The binder covers a mostly helical face of a UPF0033 domain-containing protein from unclassified Candidatus Rokubacteria, where a hydrophobic patch lies beside a row of lysines.

Target sequence: MDSPHQVLDCRDELCPGPVIKVAKTLKTLGLNQVLEVHATDPGVVPDMEALAKQTGQQILEVVQEPDRTRILIRRLR

Starting antibody Fv: VH: EVQLVQSGAEVKKPGESLKISCKGSGYSITNDFIGWVRQMPGKGLEWMGIIWVAVSSARYSPSFQGQVTISADKSISTAYLQWSSLKASDTAMYYCARTDLRNLSEEFDIWGQGTMVTVSS VL: DIQMTQSPSTLSASVGDRVTITCRASQSIDDDLAWYQQRPGKAPKLLIYKASSLHSGVPSRFSGSGSGTEFTLTISSLQPDDFATYYCQHWSSSGTPITFGQGTKVEIK

Backbone model:
């Protein structure tokens, strides 16, 4: 289980806010570093999967919690 | 050459419906965010909304929420802006513009040529 | 929400003049600001992104500076094609995603 290099708060944001914020933040990470995203948008998981596919990143984990969704994304490109 | 090509000018009456289009030429818009921008005669640029084409997820400016529908058809590389009932105050130039998510960009680097919509009795 | 205010609203200038346009954000936006040019009857085009980075194909007489709340677009030596309206724009990572300034029209003197 990889520890995140950075945690990004996208709670109470709706598409495309979380996607843009994640894309921008991933640019600041090094290759193989992990971003942990916290979100509440019901559509966030499909959105992060689409982002990862389109940009060549890797979804490591998706954890549904009562008050948020946590998504771990590794920068590969 | 990569372009956004918009549908032609429209002359409509109040109460009519309208759907205008924005098509990727020389590329597919599948990976784009496509934004729609209104410019009323002699006025500045107003952001209306944006769609992430890959997942057909649209978000609207509060001023335009419920006033228009933004959609896309990936199979023909086309985004749309649609009114169910036009008003005279909808008379304006409408631009589409894109940002390329693959480059992790947030700027509108390509704009369509614009579609003039005239709504008059 | 973040508001973008440009000044001046209109300026008159001659070919060869140095022109400076200001954009102020109601809150700090770091360097997340773009500049667009719109010539009469034409679509806008991107000039500057990230406050100071020149978009591909834009002449070097255009430059951008600033961070935080105050930003400047400068045209070092105005050319005939530069008589246009200029807009600043912020793409927020949260809240309302896109905000334009009201525009600055550069007119021939």
């Amino acid at each position: 289980m990889d520890s995140p290099h950075q945690v990004l708060d996208c709670r109470d944001e709706l598409c495309p806010g979380p996607v843009i914020k994640v894309a921008k933040t991933l640019k600041t990470l090094g290759l193989n570093q992990v971003l942990e995203v916290h979100a509440t948008d019901p559509g966030v998981v499909p959105d992060m999967e689409a982002l990862a596919k389109q940009t060549g990143q890797q979804i490591l984990e998706v954890v549904q919690e009562p008050d948020r969704t946590r998504i771990l994304i590794r920068r590969l490109r | 050459e990569v372009q956004l090509v918009q549908s032609g000018a429209e002359v409509k009456k109040p109460g009519e419906s309208l759907k205008i289009s924005c098509k990727g030429s020389g590329y597919s818009i599948t990976n784009d965010f496509i934004g729609w921008v209104r410019q009323m005669p002699g006025k500045g640029l107003e952001w209306m909304g944006i769609i992430w084409v890959a997942v057909s997820s649209a978000r609207y400016s509060p001023s335009f929420q419920g006033q228009v529908t933004i959609s896309a058809d990936k199979s023909i590389s086309t985004a749309y802006l649609q009114w169910s009932s036009l008003k005279a105050s909808d008379t304006a130039m409408y631009y589409c513009a894109r940002t390329d998510l693959r480059n992790l960009s947030e700027e509108f680097d390509i704009w369509g040529q614009g579609t003039m919509v005239t709504v008059s009795s | 929400d973040i508001q973008m205010t440009q000044s001046p609203s209109t300026l008159s200038a001659s070919v060869g003049d140095r022109v400076t346009i200001t954009c102020r954000a109601s809150q700090s936006i770091d360097d997340d600001l773009a500049w667009y040019q719109q010539r009469p009857g034409k679509a806008p085009k991107l000039l500057i992104y990230k406050a100071s980075s020149l978009h591909s194909g834009v002449p070097s007489r255009f430059s951008g500076s600033g961070s935080g709340t105050e930003f400047t677009l400068t045209i070092s030596s105005l050319q005939p094609d530069d008589f246009a309206t200029y807009y600043c724009q912020h793409w927020s990572s949260s809240g309302t995603p896109i905000t334009f300034g009201q525009g600055t029209k550069v007119e021939i003197k």

Numbering is sequential along each chain. All structures and outcomes here come from a structural model, so they are plausible predictions that no experiment has checked.

At the start, heavy-chain F33, W52 and L101 cover the patch around target P16, V19, I20 and L51, while heavy-chain E106 and light-chain D32 form salt bridges with target K24. Each mutant is built on and compared with the baseline, the best design so far.

Heavy-chain W52H replaces a ring lying against target C15, V19, D47, A50 and L51, and heavy-chain R59Y an arginine on target P16. Predicted binding is about the same, so the baseline stays. H52 hydrogen-bonds to target D47 and Q54, and Y59 to D47. These bonds may offset the lost hydrophobic packing and a lost salt bridge from heavy-chain E106.

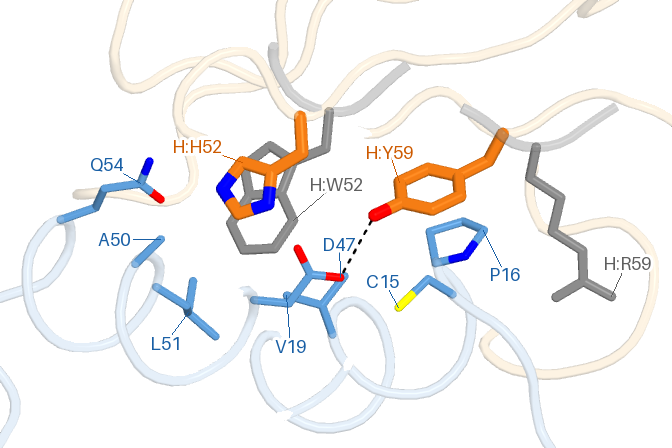
Heavy-chain W52H and R59Y near target P16, D47 and Q54, with old side chains gray, new ones orange and target residues blue. Here and below, any dashes link polar atoms that lie close in one sampled model; the text goes by what most predictions agree on, which may be fewer bonds.

Heavy-chain F33I and L104W alter residues that touch target P16, V19 and I20, and A23, K27 and T55, respectively. The modelled interaction is essentially unchanged, and neither is kept. I33 retains target P16 and I20, while W104 spreads over A23, K24, L26 and K27. Both sites seem to tolerate another hydrophobic shape.

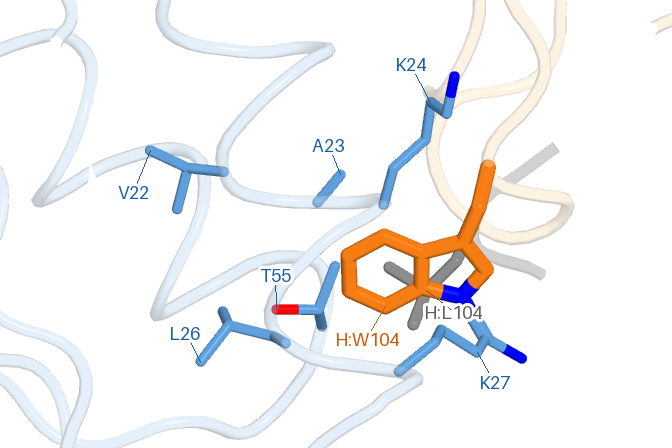
Heavy-chain L104W beside target A23, K24, L26 and K27.

The next mutant combines heavy-chain L101R and L104E with light-chain D32L and S94T. The leucines cover target V19, L51, A23, K27 and T55, D32 pairs with target K24, and S94 grazes target E13 and K21. It is predicted to bind far more weakly and is dropped. No reliable pose emerges, but charging hydrophobic contacts while removing a salt bridge is plausibly costly.

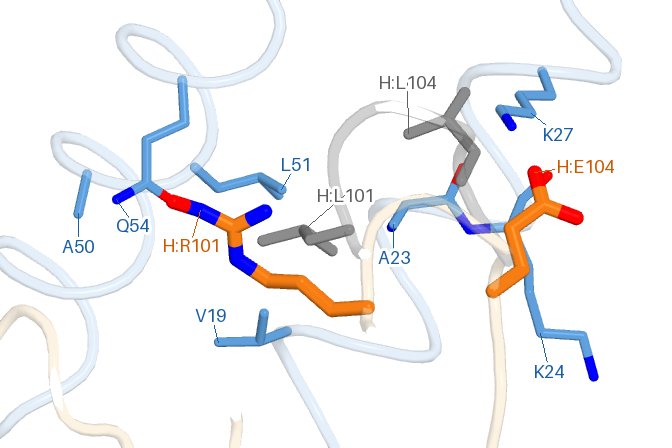
Heavy-chain L101R and L104E with target V19, A23, K27 and L51.

Heavy-chain F33Y, I50F and V55F come with light-chain S94N. F33 and I50 both rest on target P16, V55 skims target D47 and A50, and S94 is peripheral. The modelled interaction gets much weaker, and the baseline stands. The mutant cannot be placed with confidence; the larger rings may crowd the patch.

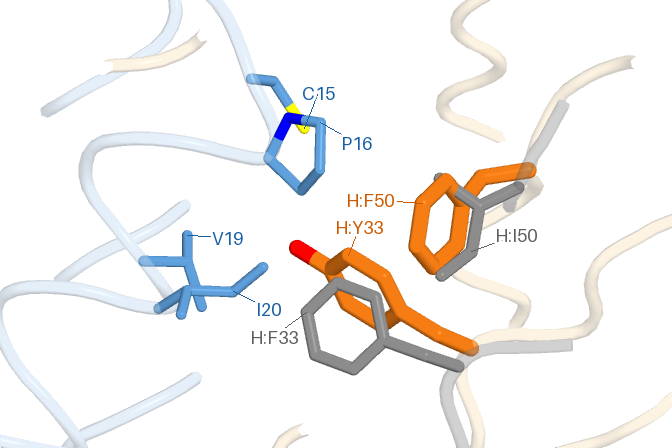
Heavy-chain F33Y and I50F around target P16, V19 and I20.

Heavy-chain F33D changes the ring on target P16, V19 and I20, and light-chain S93Y a serine against target K21. Together they are predicted to diminish binding sharply and are discarded. The pose is uncertain, though burying a carboxylate on nonpolar surface is a likely penalty.

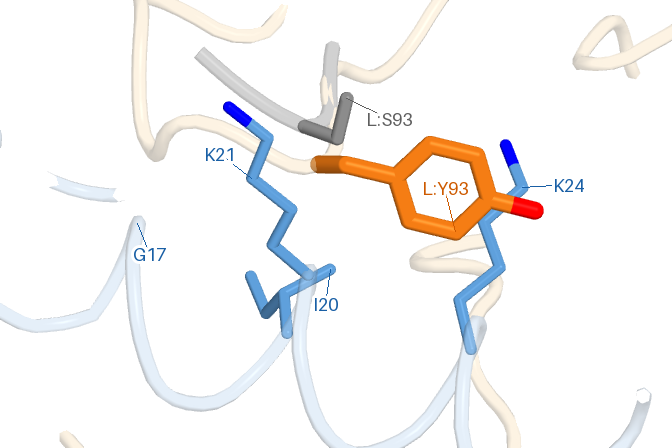
Light-chain S93Y laid onto the earlier design's pose, near target G17, I20 and K21.

Heavy-chain E106W and light-chain D32N replace the acids that pair with target K24. Predicted binding falls steeply, so the acids stay. The model settles on no pose, but the result suggests that this lysine needs negative charge nearby.

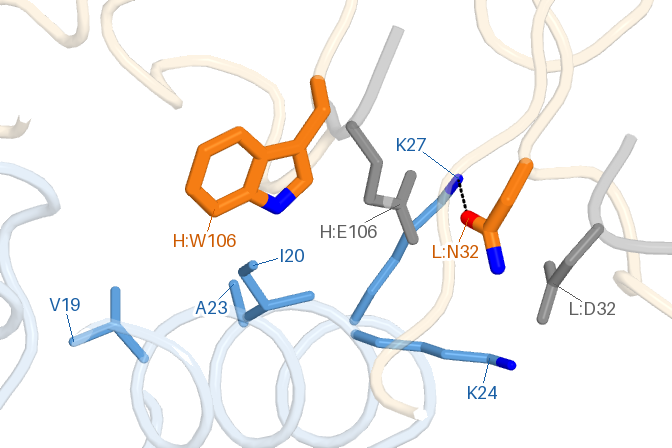
Heavy-chain E106W and light-chain D32N near target I20, K24 and K27.

Heavy-chain F33Q alone swaps the ring over target P16, V19 and I20 for an amide. This mutant is predicted to bind much more weakly and is set aside. Its geometry is unresolved. Since isoleucine is tolerated here, the position probably needs a nonpolar side chain more than an aromatic one.

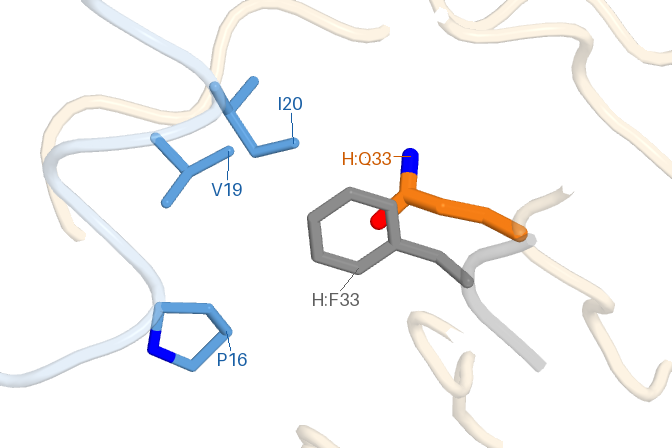
Heavy-chain F33Q with target P16, V19 and I20.

Heavy-chain L101Y changes the leucine on target V19 and L51. The modelled interaction gets weaker, and leucine remains. There is no dependable pose to inspect, but a long, flat phenol may fit poorly between the target's helices.

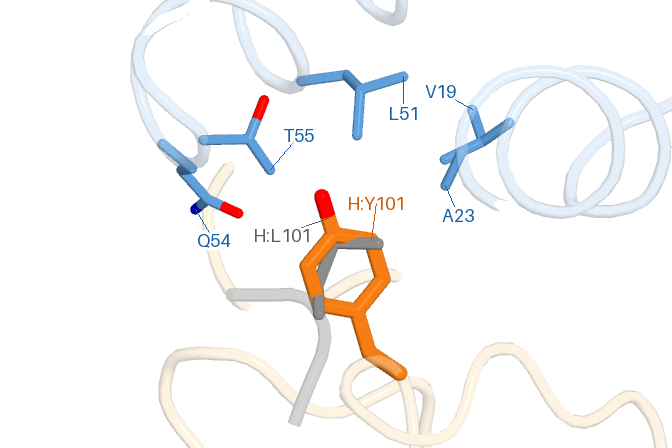
Heavy-chain L101Y among target V19, A23, L51 and Q54.

Heavy-chain A54P, in CDR-H2, alters a residue that only brushes target Q54. It is predicted to boost binding and enters the baseline. Proline makes no more contact than alanine, so it may act by stiffening the loop. Elsewhere, target K27 gains a salt bridge with heavy-chain E106, though it also comes near the like charge of light-chain K50.

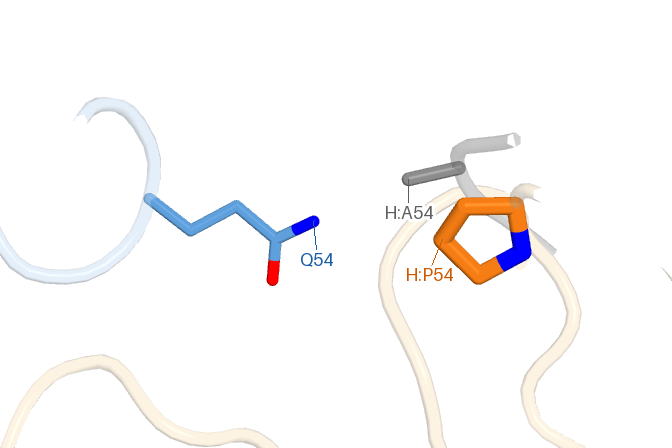
Heavy-chain A54P next to target Q54.

Light-chain S93D replaces a serine that now lies against target K21 and K24. Binding is predicted to weaken, and serine stays. D93 touches target K24 without forming a salt bridge, and heavy-chain L101 loses target A23 and L51. Nearby lysines apparently do not guarantee that an added acid pays off.

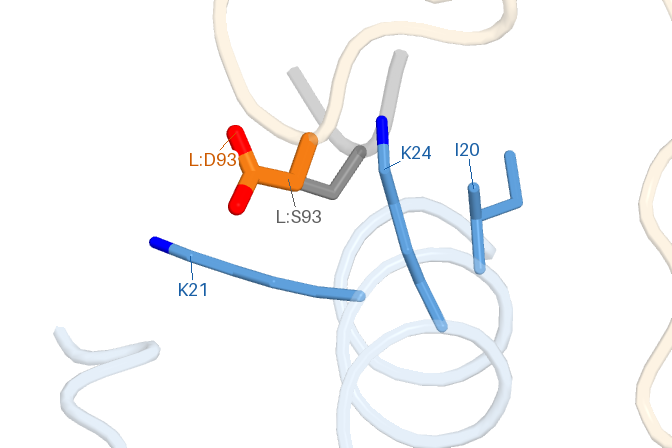
Light-chain S93D beside target I20, K21 and K24.

In CDR-H3, heavy-chain L101S changes the contact with target A23 and L51, and L104Y that with target L26, K27, T55 and R75. The pair is predicted to diminish binding and is not kept. S101 hydrogen-bonds to target Q54, and Y104 covers only target A23 and K27. The new bond probably cannot repay the lost packing.

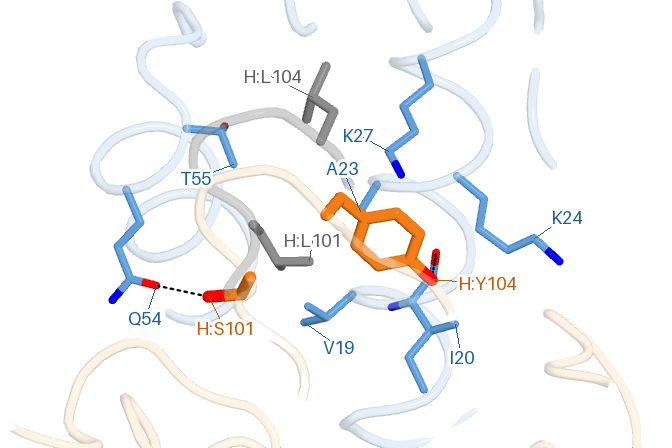
Heavy-chain L101S and L104Y with target A23, K27 and Q54.

Heavy-chain N31S, W52F, A58K and E106D come together. In the baseline, N31 hydrogen-bonds to target Q54, W52 sits on target P16 and V19, A58 grazes that proline, and E106 bridges target K24 and K27. The modelled interaction gets much stronger, and all four carry forward. F52 adds target D47 and A50, while D106 keeps the K24 bridge and trades K27 for I20. S31 still touches target Q54, K58 stays marginal, and heavy-chain S57 gains a hydrogen bond to target D47. Smaller side chains may let the surfaces seat better, but no single mutation can be credited.

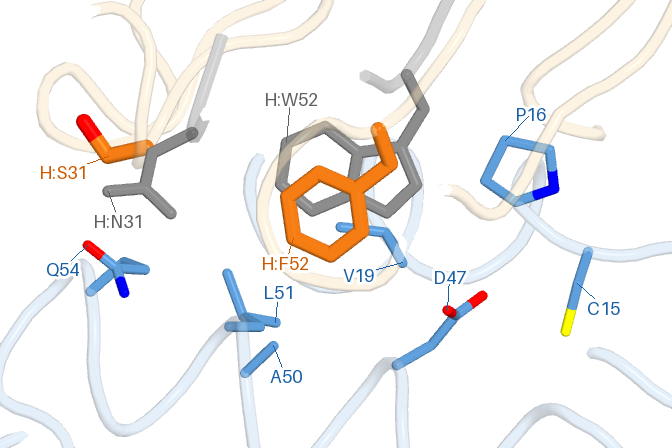
Heavy-chain W52F and N31S near target P16, V19, D47, A50 and Q54.

Heavy-chain L101R and N103S join light-chain D32T and S93G. L101 rests on target V19, L51 and T55, the N103 backbone bonds to target K27, D32 pairs with target K24, and S93 skims target K21. Predicted binding is far weaker, leaving the baseline in place. With no trustworthy pose, a buried arginine and a missing acid are only suspects.

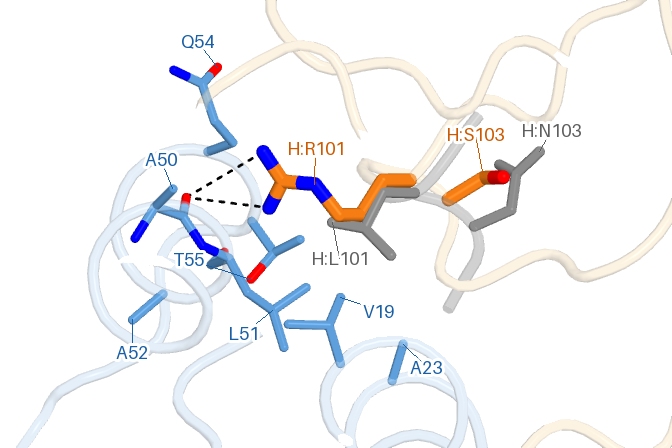
Heavy-chain L101R and N103S with target V19, A23, L51 and T55.

Heavy-chain T30I and L104H accompany light-chain D32N and S94L. T30 brushes target Q54, L104 covers target A23, L26, K27 and T55, D32 bridges to target K24, and S94 touches target E13. The set is predicted to diminish binding greatly and is dropped. H104 scarcely reaches target K27, and N32 offers target K24 only a hydrogen bond. These losses likely dominate, since I30 and L94 keep the earlier contacts.

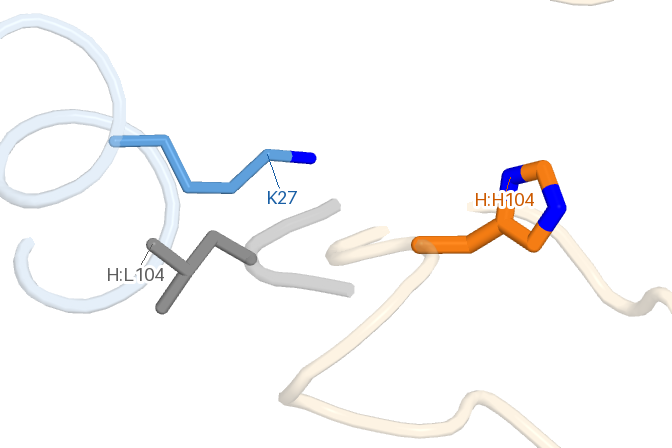
Heavy-chain L104H near target K27, with the old binder laid onto the new pose.

Heavy-chain S105L and light-chain S93D replace lightly engaged serines, the first near target I20, K24 and K27, the second near K21. The modelled interaction weakens markedly, and both serines stay. L105 finds no stable partner, D93 remains marginal, and heavy-chain D106 loses target I20. These small shifts do not explain so large a drop.

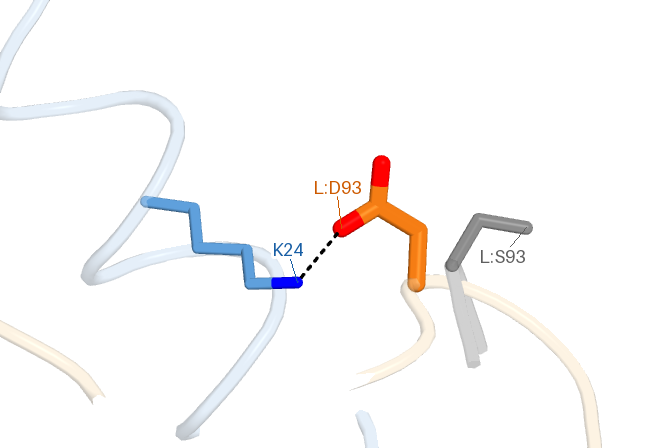
Light-chain S93D with target K24.

Heavy-chain S105L now appears alone, at the fringe of target I20, K24 and K27. It is predicted to bind more weakly and is not adopted. L105 only grazes target K27, perhaps leaving its hydrophobic bulk unburied. The milder loss suggests that light-chain S93D adds harm in the preceding pair.

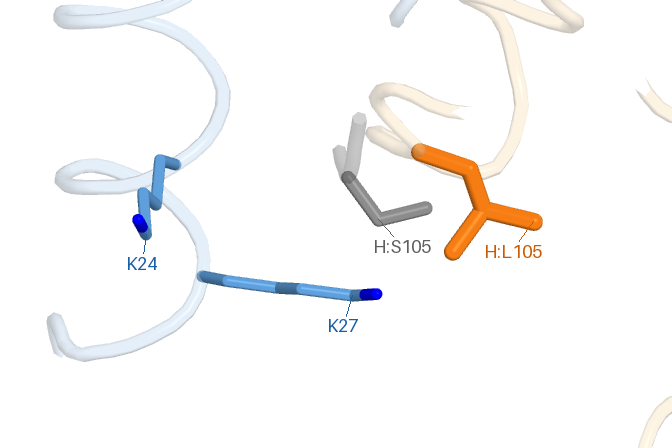
Heavy-chain S105L near target K24 and K27.

Heavy-chain V55T changes a valine on target P46 and D47, and heavy-chain L101I the leucine on target V19, L51 and T55. This mutant is predicted to bind more tightly and becomes the baseline. The new threonine hydrogen-bonds to target D47, while I101 packs against target V19, A23 and L51. The hydroxyl, the altered branching or both may be responsible.

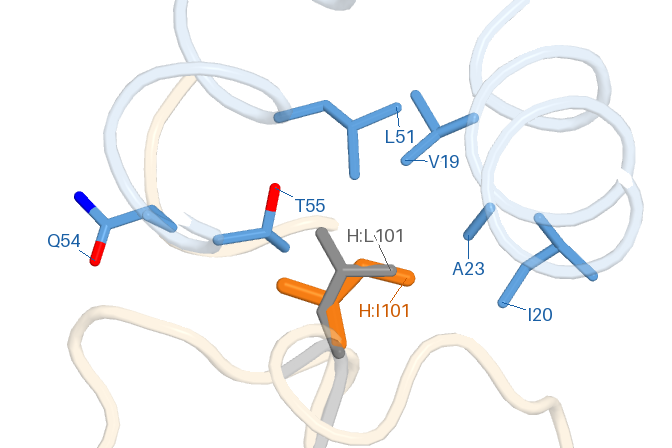
Heavy-chain L101I among target V19, A23 and L51.

The best design overall carries heavy-chain N31S, W52F, A54P, V55T, A58K, L101I and E106D, with the light chain unchanged. It is predicted to bind far more tightly than the start, in a confidently modelled pose.

Final design: VH: EVQLVQSGAEVKKPGESLKISCKGSGYSITSDFIGWVRQMPGKGLEWMGIIFVPTSSKRYSPSFQGQVTISADKSISTAYLQWSSLKASDTAMYYCARTDIRNLSDEFDIWGQGTMVTVSS VL: DIQMTQSPSTLSASVGDRVTITCRASQSIDDDLAWYQQRPGKAPKLLIYKASSLHSGVPSRFSGSGSGTEFTLTISSLQPDDFATYYCQHWSSSGTPITFGQGTKVEIK

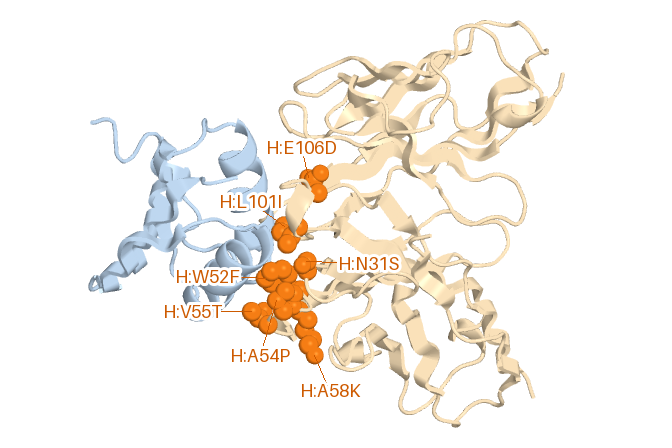
The whole final complex, with the target pale blue, the binder pale orange and side chains that differ from the start as orange spheres.

The predictions favor a nonpolar core of moderate bulk: heavy-chain F33 on target P16, V19 and I20, heavy-chain F52 on target P16, V19 and A50, and heavy-chain I101 on target V19, A23 and L51. Heavy-chain L104 extends this toward target K27, and light-chain W91 covers target I20.

Around that core, they favor acids at heavy-chain 106 and light-chain 32 for target K24, hydroxyls at heavy-chain 55 and 57 for target D47, and proline at heavy-chain 54. They disfavor polar residues at heavy-chain 33, tyrosine at heavy-chain 101, leucine at heavy-chain 105 and aspartate at light-chain 93. Combined mutants also argue, less directly, against polar or charged residues at heavy-chain 101 and 104, and against removing the acids around target K24.